# A minibinder for the chemotaxis protein CheW

Target, bacterial CheW: MPHEEQNLYVQAQVGGEMIGFPVGAVREIIHVPPISRIPRAPRWLRGAAALRGQTIPIVCLRERFGMEPVQPSPQMRIVVAEVYGQAVGFLVDSVYTVHRFTESDIEPPAALLLNEQNSYVQAIGHDGEKLVLLLNPNHLLEKKQIEKLNHLQSSSQ

Starting minibinder: GEEEYLAAVRALRERYADARPPGADQAIFLIGLRQHYRRNGEDVSEVDQRLEEANQDFRENGAPPLTMEEIERLAELEEAYQEERRAAREAARQ

The predicted pose of the binder on its target:
């Protein structure tokens, strides 16, 4: 992989946290489409949405991070990212621009911040005085959860 | 600088406020990626194809497509903005 892609992130706001999606994982950023609920799914798995004739799962990152849900706002966006080779949409409060972090601006997460429940934080990026949680999208969902959703996509025709 | 870039982003979001999908944020993302590849001497043809796909969606929603001149101008404004943020970060570390 090119070294420069590892330093590029799409910044987004989720509650009080600034996060970053690695550009190499991001397929597109869209307005929030209608979302069809999936019965008996975890609350953070908001449902599924149609995108260009394909059904993709939608993850609410506020709920995935254990935050309180909020009312929809026109600033919300879906970041469509590749997770285990499949498209998954991530609902965020707002999206900023692509940002480049130099190697000196990226550090490993402090051991105090890491536990089994937040393994999706790959690194901490410094954007001036602000801290940005750099995510590994493959750690936001389990592969079996994506496979189950793909079965539902095939059945819903 | 920062003020010019943010004004350009705001204008783009207004232009494509009714576009579903991809919307302005997809174009902003692709323009940033395009500039990164150009700076590294890498092929931009895949990104340009994706920008054309976004432009096709804009046309289908009755919105004007982005021209290459507009894409290159936004890329230049973004670069200047990122350089200003990089400089501010360096100063804060001192």
């Amino acid at each position: 992989m090119p070294h420069e892609e590892q330093n590029l992130y799409v910044q987004a706001q989720v509650g009080g946290e600034m996060i970053g999606f690695p550009v190499g994982a991001v397929r597109e950023i869209i307005h929030v489409p209608p979302i069809s609920r999936i019965p008996r799914a975890p609350r953070w798995l908001r449902g599924a949405a149609a995108l260009r004739g394909q059904t993709i799962p939608i993850v609410c990152l506020r709920e995935r991070f254990g935050m309180e849900p909020v009312q929809p706002s026109p600033q919300m966006r879906i970041v469509v990212a590749e997770v285990y080779g499949q498209a998954v949409g991530f609902l965020v409060d707002s999206v900023y621009t692509v940002h480049r972090f130099t190697e000196s601006d990226i550090e490993p997460p402090a051991a105090l911040l890491l536990n089994e429940q937040n393994s999706y934080v790959q690194a901490i990026g410094h954007d001036g005085e602000k801290l940005v949680l750099l995510l590994n999208p493959n750690h936001l969902l389990e592969k079996k959860q994506i496979e189950k959703l793909n079965h539902l996509q095939s059945s819903s025709q | 600088g920062e003020e010019e870039y943010l004004a350009a982003v705001r204008a783009l979001r207004e232009r494509y406020a009714d576009a579903r999908p991809p919307g302005a944020d997809q174009a902003i993302f692709l323009i940033g990626l395009r500039q990164h590849y150009r700076r590294n001497g890498e092929d931009v043809s895949e990104v340009d194809q994706r920008l054309e796909e976004a432009n096709q969606d804009f046309r289908e929603n009755g919105a004007p497509p982005l021209t290459m001149e507009e894409i290159e101008r936004l890329a230049e404004l973004e670069e200047a903005y990122q350089e200003e943020r990089r400089a501010a970060r360096e100063a804060a570390r001192q």

Nothing was measured in a laboratory: every structure and outcome here is a computed prediction.

## The loop after helix 1

The first step combined D18→K and R20→F in the binder, and predicted affinity rose sharply. Position 18 made no steady contact with CheW as either residue. R20 had only grazed the target's H31, whereas F20 packed against the target's P33. Aromatic rings sit well against proline, so this contact plausibly explains the gain, although the mutations were not separated. Binder H36 lost its packing against the target's E4. This variant became the parent, the design on which further mutations were made and against which they were compared.

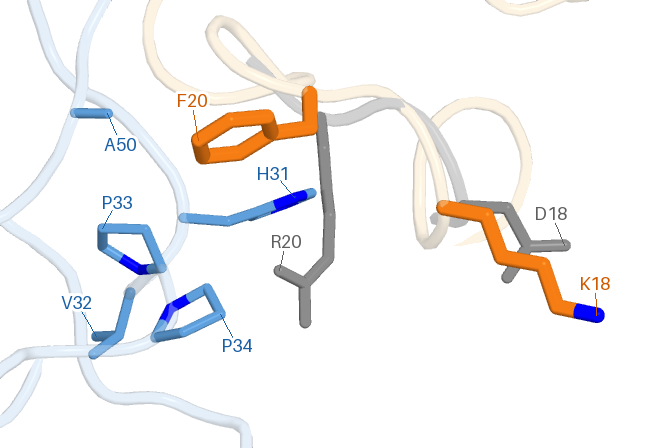
R20→F and D18→K near CheW H31, V32, P33, P34 and A50, with old side chains in gray, new ones in orange and target residues in blue. Only one of the repeated predictions is pictured each time, with dashes for its possible hydrogen bonds; the text follows the consensus of the predictions, so the two can differ.

## Helix 2 and its neighbors

Q26→M with H36→S was expected to hurt badly. In the parent, these helix 2 residues both touched CheW: Q26 lay against E28 and hydrogen-bonded to the backbone of I29, while H36 rested on L8. Methionine lacks glutamine's amide, and serine offers far less surface than histidine. Either loss could have mattered, but the variant could not be placed reliably on the target.

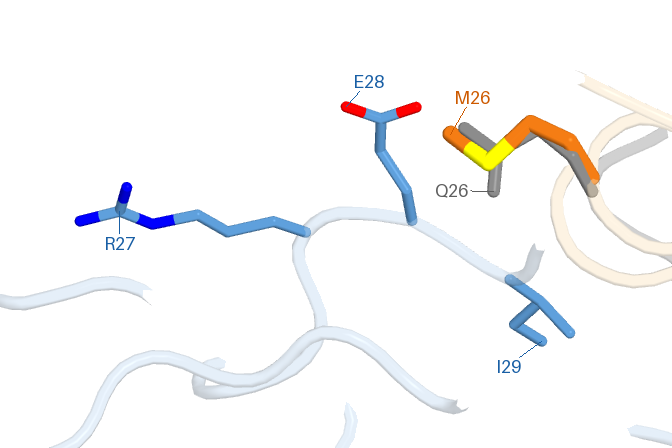
Q26→M beside the target's R27, E28 and I29.

Predicted affinity was also much lower with D25→F, E42→R and R50→M. On helix 2, D25 had packed against the target's I29 and R77 and formed a salt bridge with the latter. On helix 3, R50 had hydrogen-bonded to the backbone of the target's R27. Loop residue E42 had no steady partner. The modelled binding mode became uncertain, perhaps because nonpolar side chains could replace neither polar link.

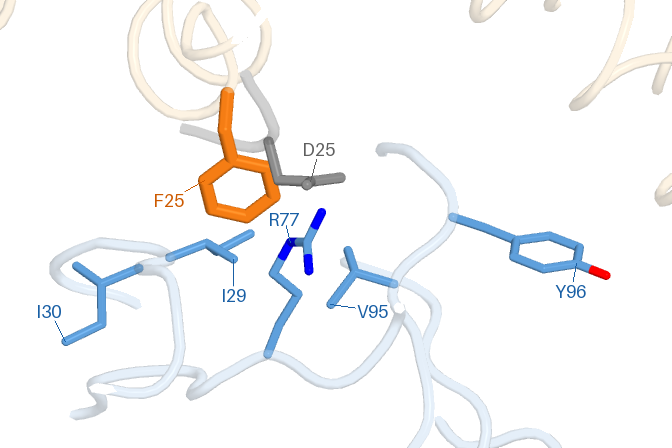
D25→F, laid onto the parent's pose, with CheW I29, I30, R77, V95 and Y96.

## Contacts along the target's strands

The next step made P22→D, A80→R and Q82→R, and predicted affinity fell steeply. Binder Q82, on helix 4, had hydrogen-bonded to the target's H99 and to the backbone of its V98. Loop residue P22 only brushed the target, and A80 had no lasting contact. An arginine at 82 might have spoiled those bonds and brought positive charge near the target's R100, but no dependable complex emerged to test that idea.

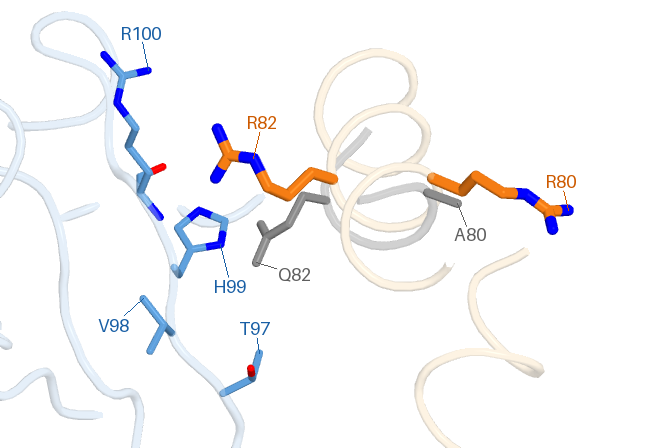
Q82→R and A80→R, laid onto the parent's pose, with the target's T97, V98, H99 and R100.

Together, Y16→V, A19→R and E42→Y gave a much lower predicted affinity. Y16, on helix 1, had lightly touched the target's H31, and A19 had hydrogen-bonded to that residue through its backbone. Arginine retains the same backbone groups, and E42 had no steady contact to lose, so the old contacts do not readily explain why the variant found no convincing position.

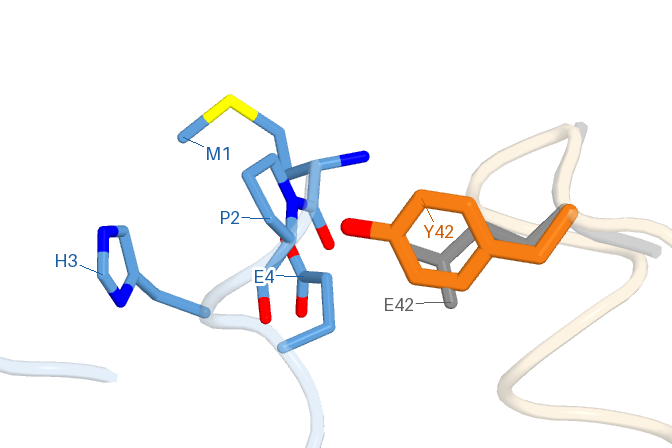
E42→Y, laid onto the parent's pose, near CheW M1, P2, H3 and E4.

With F20→L and E42→I, predicted affinity again dropped a long way. Leucine kept position 20 hydrophobic but removed the flat ring that had rested on the target's P33, suggesting that shape mattered there. However, the complex was too uncertain to interpret, and the isoleucine at 42 could equally have been responsible.

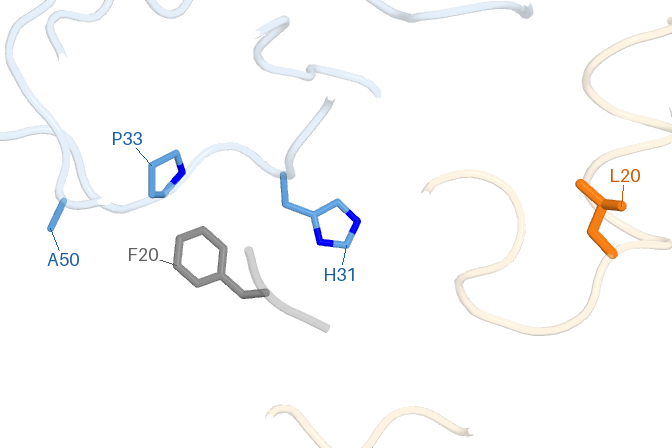
F20→L, laid onto the parent's pose, beside the target's H31, P33 and A50.

Q26→I, made alone, was expected to hurt severely. Isoleucine could not reproduce glutamine's hydrogen bond to the backbone of the target's I29, and it put a branched hydrocarbon where glutamine had met the acidic E28 of CheW. No trustworthy arrangement was found. Since the methionine variant had also lacked the amide, the simplest inference was that this position needed a polar partner for the target's backbone.

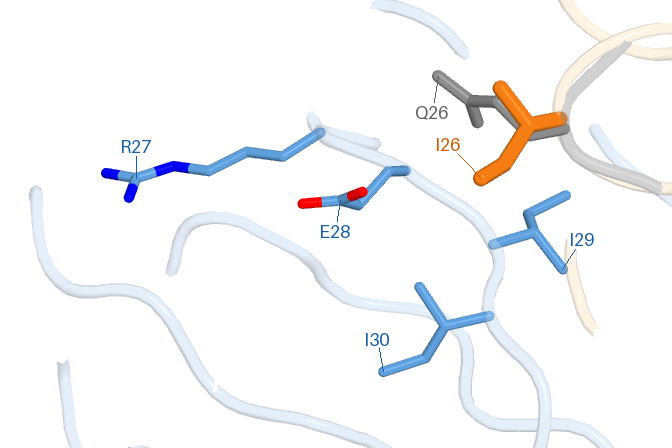
Q26→I, laid onto the parent's pose, with CheW R27, E28, I29 and I30.

## Helix 4 and the loop at position 42

The single mutation R85→Q raised predicted affinity greatly. Binder R85, on helix 4, had formed a salt bridge and a hydrogen bond to the backbone at the target's D127, but it also lay near the target's positively charged K130. Q85 made no steady contact. Elsewhere, binder P21 gained a backbone-to-backbone hydrogen bond with the target's H31, and binder D57 came close to the like-charged E28 of CheW. Relief of repulsion from K130, or a better-seated loop, may have outweighed the lost salt bridge. The mutation was carried forward into the new parent.

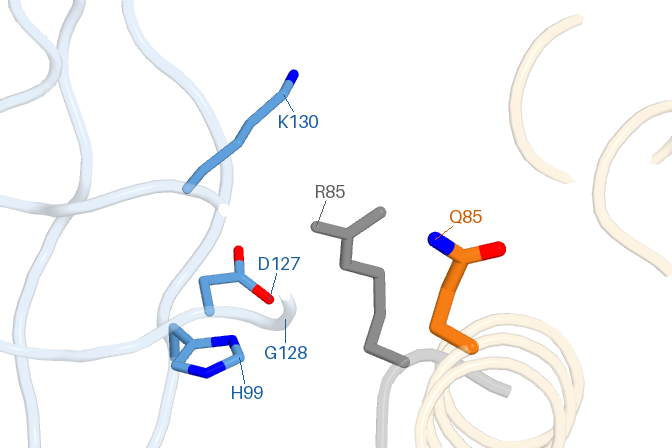
R85→Q near the target's H99, D127, G128 and K130.

Predicted affinity fell heavily with E78→L, also on helix 4. The glutamate had skimmed the target's T97 and V98, while leucine skimmed only T97, so the added hydrophobicity bought no real packing. Binder D57 was no longer close to the target's E28, which should if anything have eased repulsion. These small changes did not account for so large a loss.

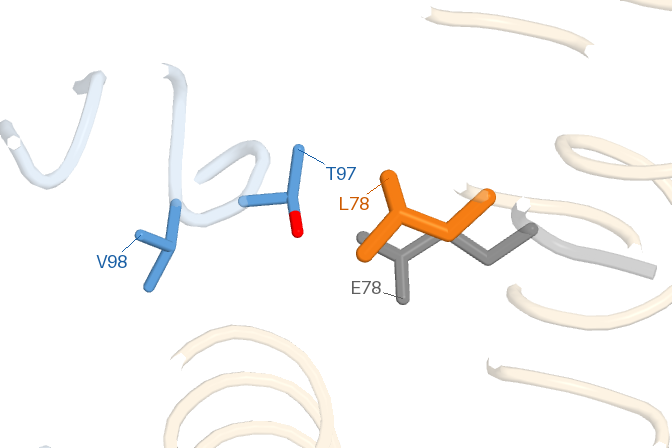
E78→L beside CheW T97 and V98.

E42→L on its own left predicted affinity far lower. In this parent, E42 made glancing contact with P2 and E5 at the target's N-terminus. Leucine packed on the target's E4 instead, and binder D57 again lost its proximity to the target's E28. Chain ends are often mobile, so packing there may be worth little, but the contacts left the decline unexplained.

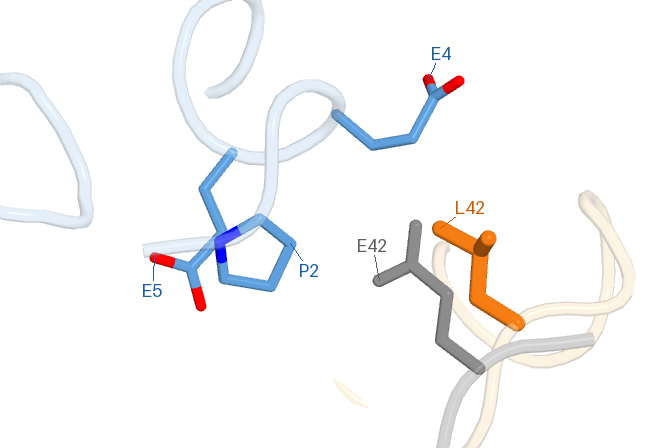
E42→L with the target's P2, E4 and E5.

## The hydrophobic patch and the flanks of the interface

The combination of P22→G, L33→E and E42→G was expected to hurt greatly. Binder L33, on helix 2, had packed on the target's V23, and glutamate would bring a charge to that nonpolar contact. P22 and E42 had touched CheW only lightly, though glycines could have loosened both loops. With no reliable model of the complex, these causes could not be distinguished.

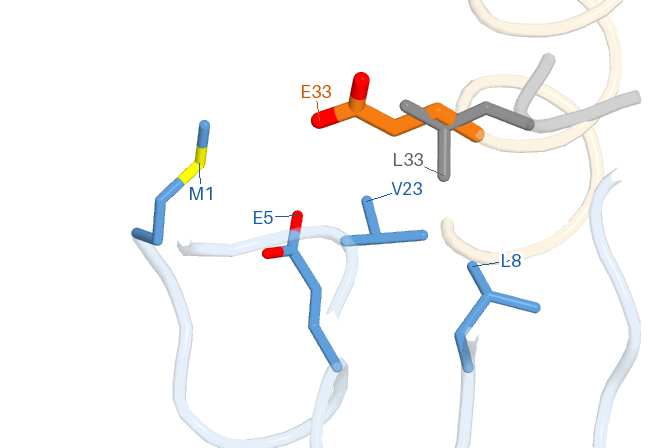
L33→E with CheW M1, E5, L8 and V23.

A large fall in predicted affinity followed E42→P, E78→D and R89→L. Of the three original residues, R89 on helix 4 had been the most engaged, forming a salt bridge with the target's D127 and packing on its G128. Leucine could not supply that charge. This was a plausible cause, but the variant's placement was doubtful, and the changes at the two lightly touching positions may have contributed.

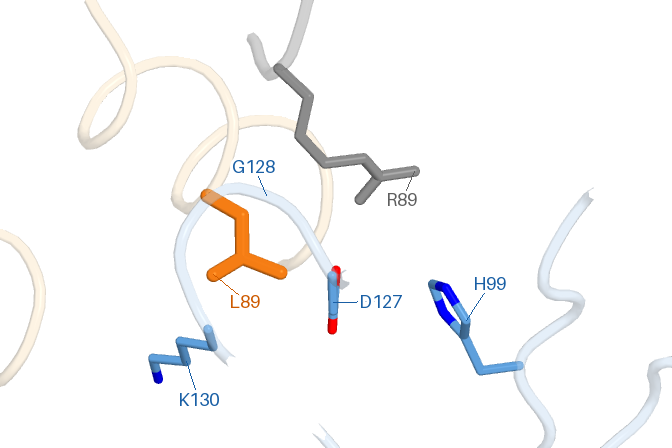
R89→L, laid onto the parent's pose, near the target's H99, D127, G128 and K130.

For P21→V, F29→H and L33→F, predicted affinity was far below the parent's. Binder F29 had filled a hydrophobic patch formed by the target's V10, V23, V26, I29 and V98, with L33 alongside on V23. Binder P21 had packed on the target's I30, L51 and R52, besides bonding to the backbone of H31. A more polar ring at 29, extra bulk at 33 and the loss of proline's rigidity could each have disturbed the fit, and no clear binding mode remained.

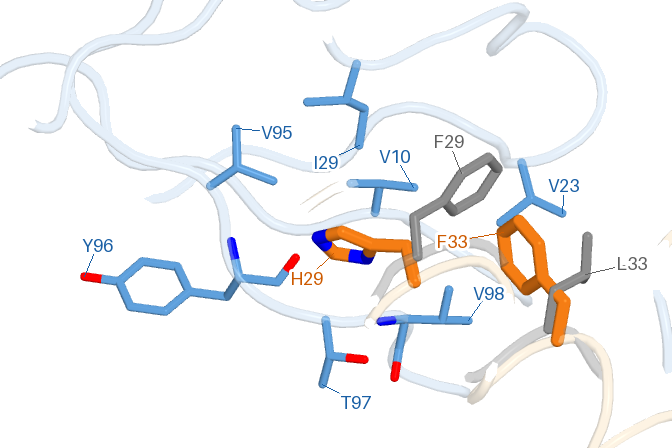
F29→H and L33→F, laid onto the parent's pose, with CheW V10, V23, I29, V95, Y96, T97 and V98.

Pairing F20→Y with P22→D lowered predicted affinity substantially. Binder F20 had rested on the target's H31 and P33, while P22 brushed its E28, I29, I30 and R52. Tyrosine kept the ring but added a hydroxyl, and aspartate freed the backbone while adding a negative charge near the target's E28. Both variants carrying P22→D lacked a credible pose, but neither isolated that mutation.

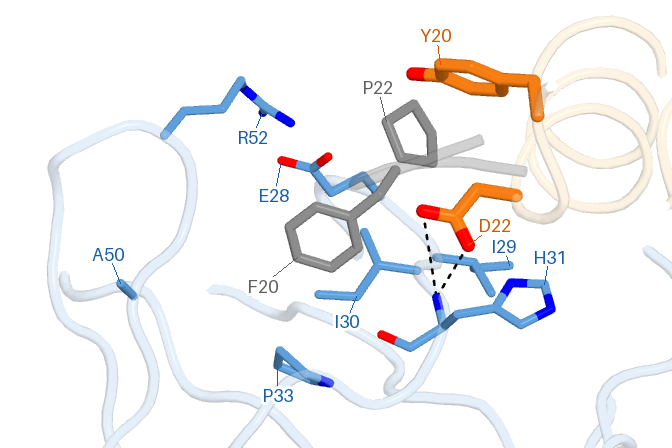
P22→D and F20→Y with the target's E28, I29, I30, H31, P33, A50 and R52.

## Helix 4 against V98 and H99

With E42→L, E78→F and Q85→R together, predicted affinity rose. Binder L42 made no steady contact, but F78 packed on the target's V98. The restored R85 packed on the target's H99 and regained both links to D127. Binder Y5, R13 and D25 gained contacts with the target's T97, Y96 and V95, respectively. Meanwhile, binder P21, F29 and R89 lost their packing on the target's R52, V98 and G128, respectively.

Phenylalanine may have reached a surface that leucine had missed, seating helix 4 differently, but no variant isolated it. E42→L alone had been expected to hurt, as had arginine at 85 relative to glutamine, so their effects probably depended on context. All three mutations were kept.

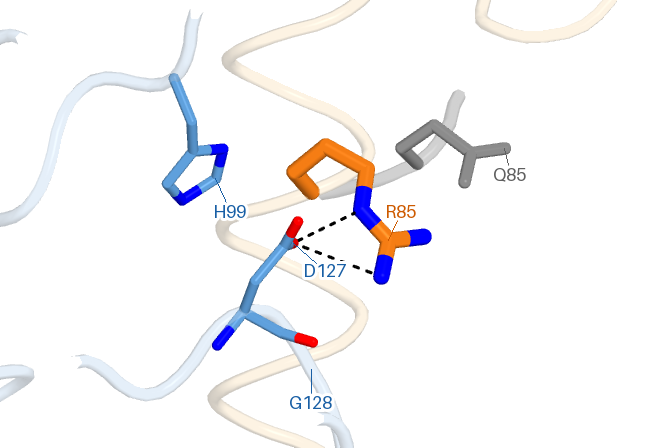
Q85→R beside CheW H99, D127 and G128.

## What CheW wants from a binder

That step produced the best design overall: GEEEYLAAVRALRERYAKAFPPGADQAIFLIGLRQHYRRNGLDVSEVDQRLEEANQDFRENGAPPLTMEEIERLAELFEAYQEERRAAREAARQ

It differed from the start by D18→K, R20→F, E42→L and E78→F, with a confidently modelled interface and a much higher predicted affinity.

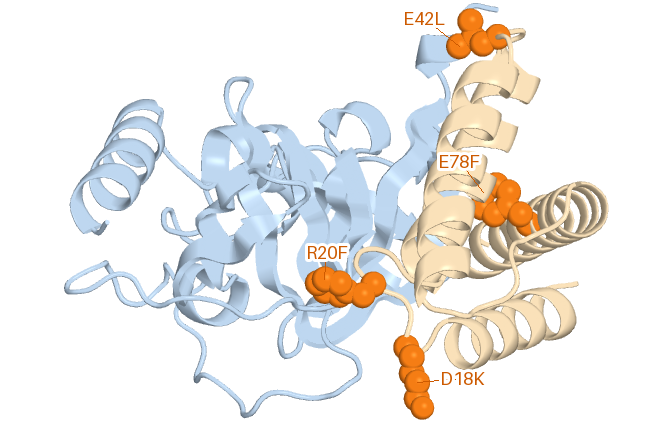
The whole final complex, with CheW in pale blue, the binder in pale orange and side chains that differ from the start as orange spheres.

The predictions favor a hydrophobic center, with binder F29 and L33 on the patch around the target's V23. They also favor a loop that presents F20 to the target's H31 and P33 and P21 to its I30 and L51, while bonding to H31 through the backbone.

Around these, the favored design has polar side chains that bond to the target's backbone: R13 to V95 and Y96, Q26 to I29, R50 to R27, and Q82 to V98 and R100. The case for Q26 is the most direct. Complementary charges pair binder D25, D57, E79 and R89 with the target's R77, R52, R100 and D105, respectively. Binder F78 on the target's V98 and R85 on its D127 are favored as part of a combination, since glutamine did better at 85 in an earlier parent.

The predictions argue against a nonpolar residue at 26 and against leucine alone at 42 or 78. More tentatively, because these changes came in groups, they discourage polar residues in the hydrophobic center, replacing F20 or the loop prolines, and removing the charges at 25, 50 or 89.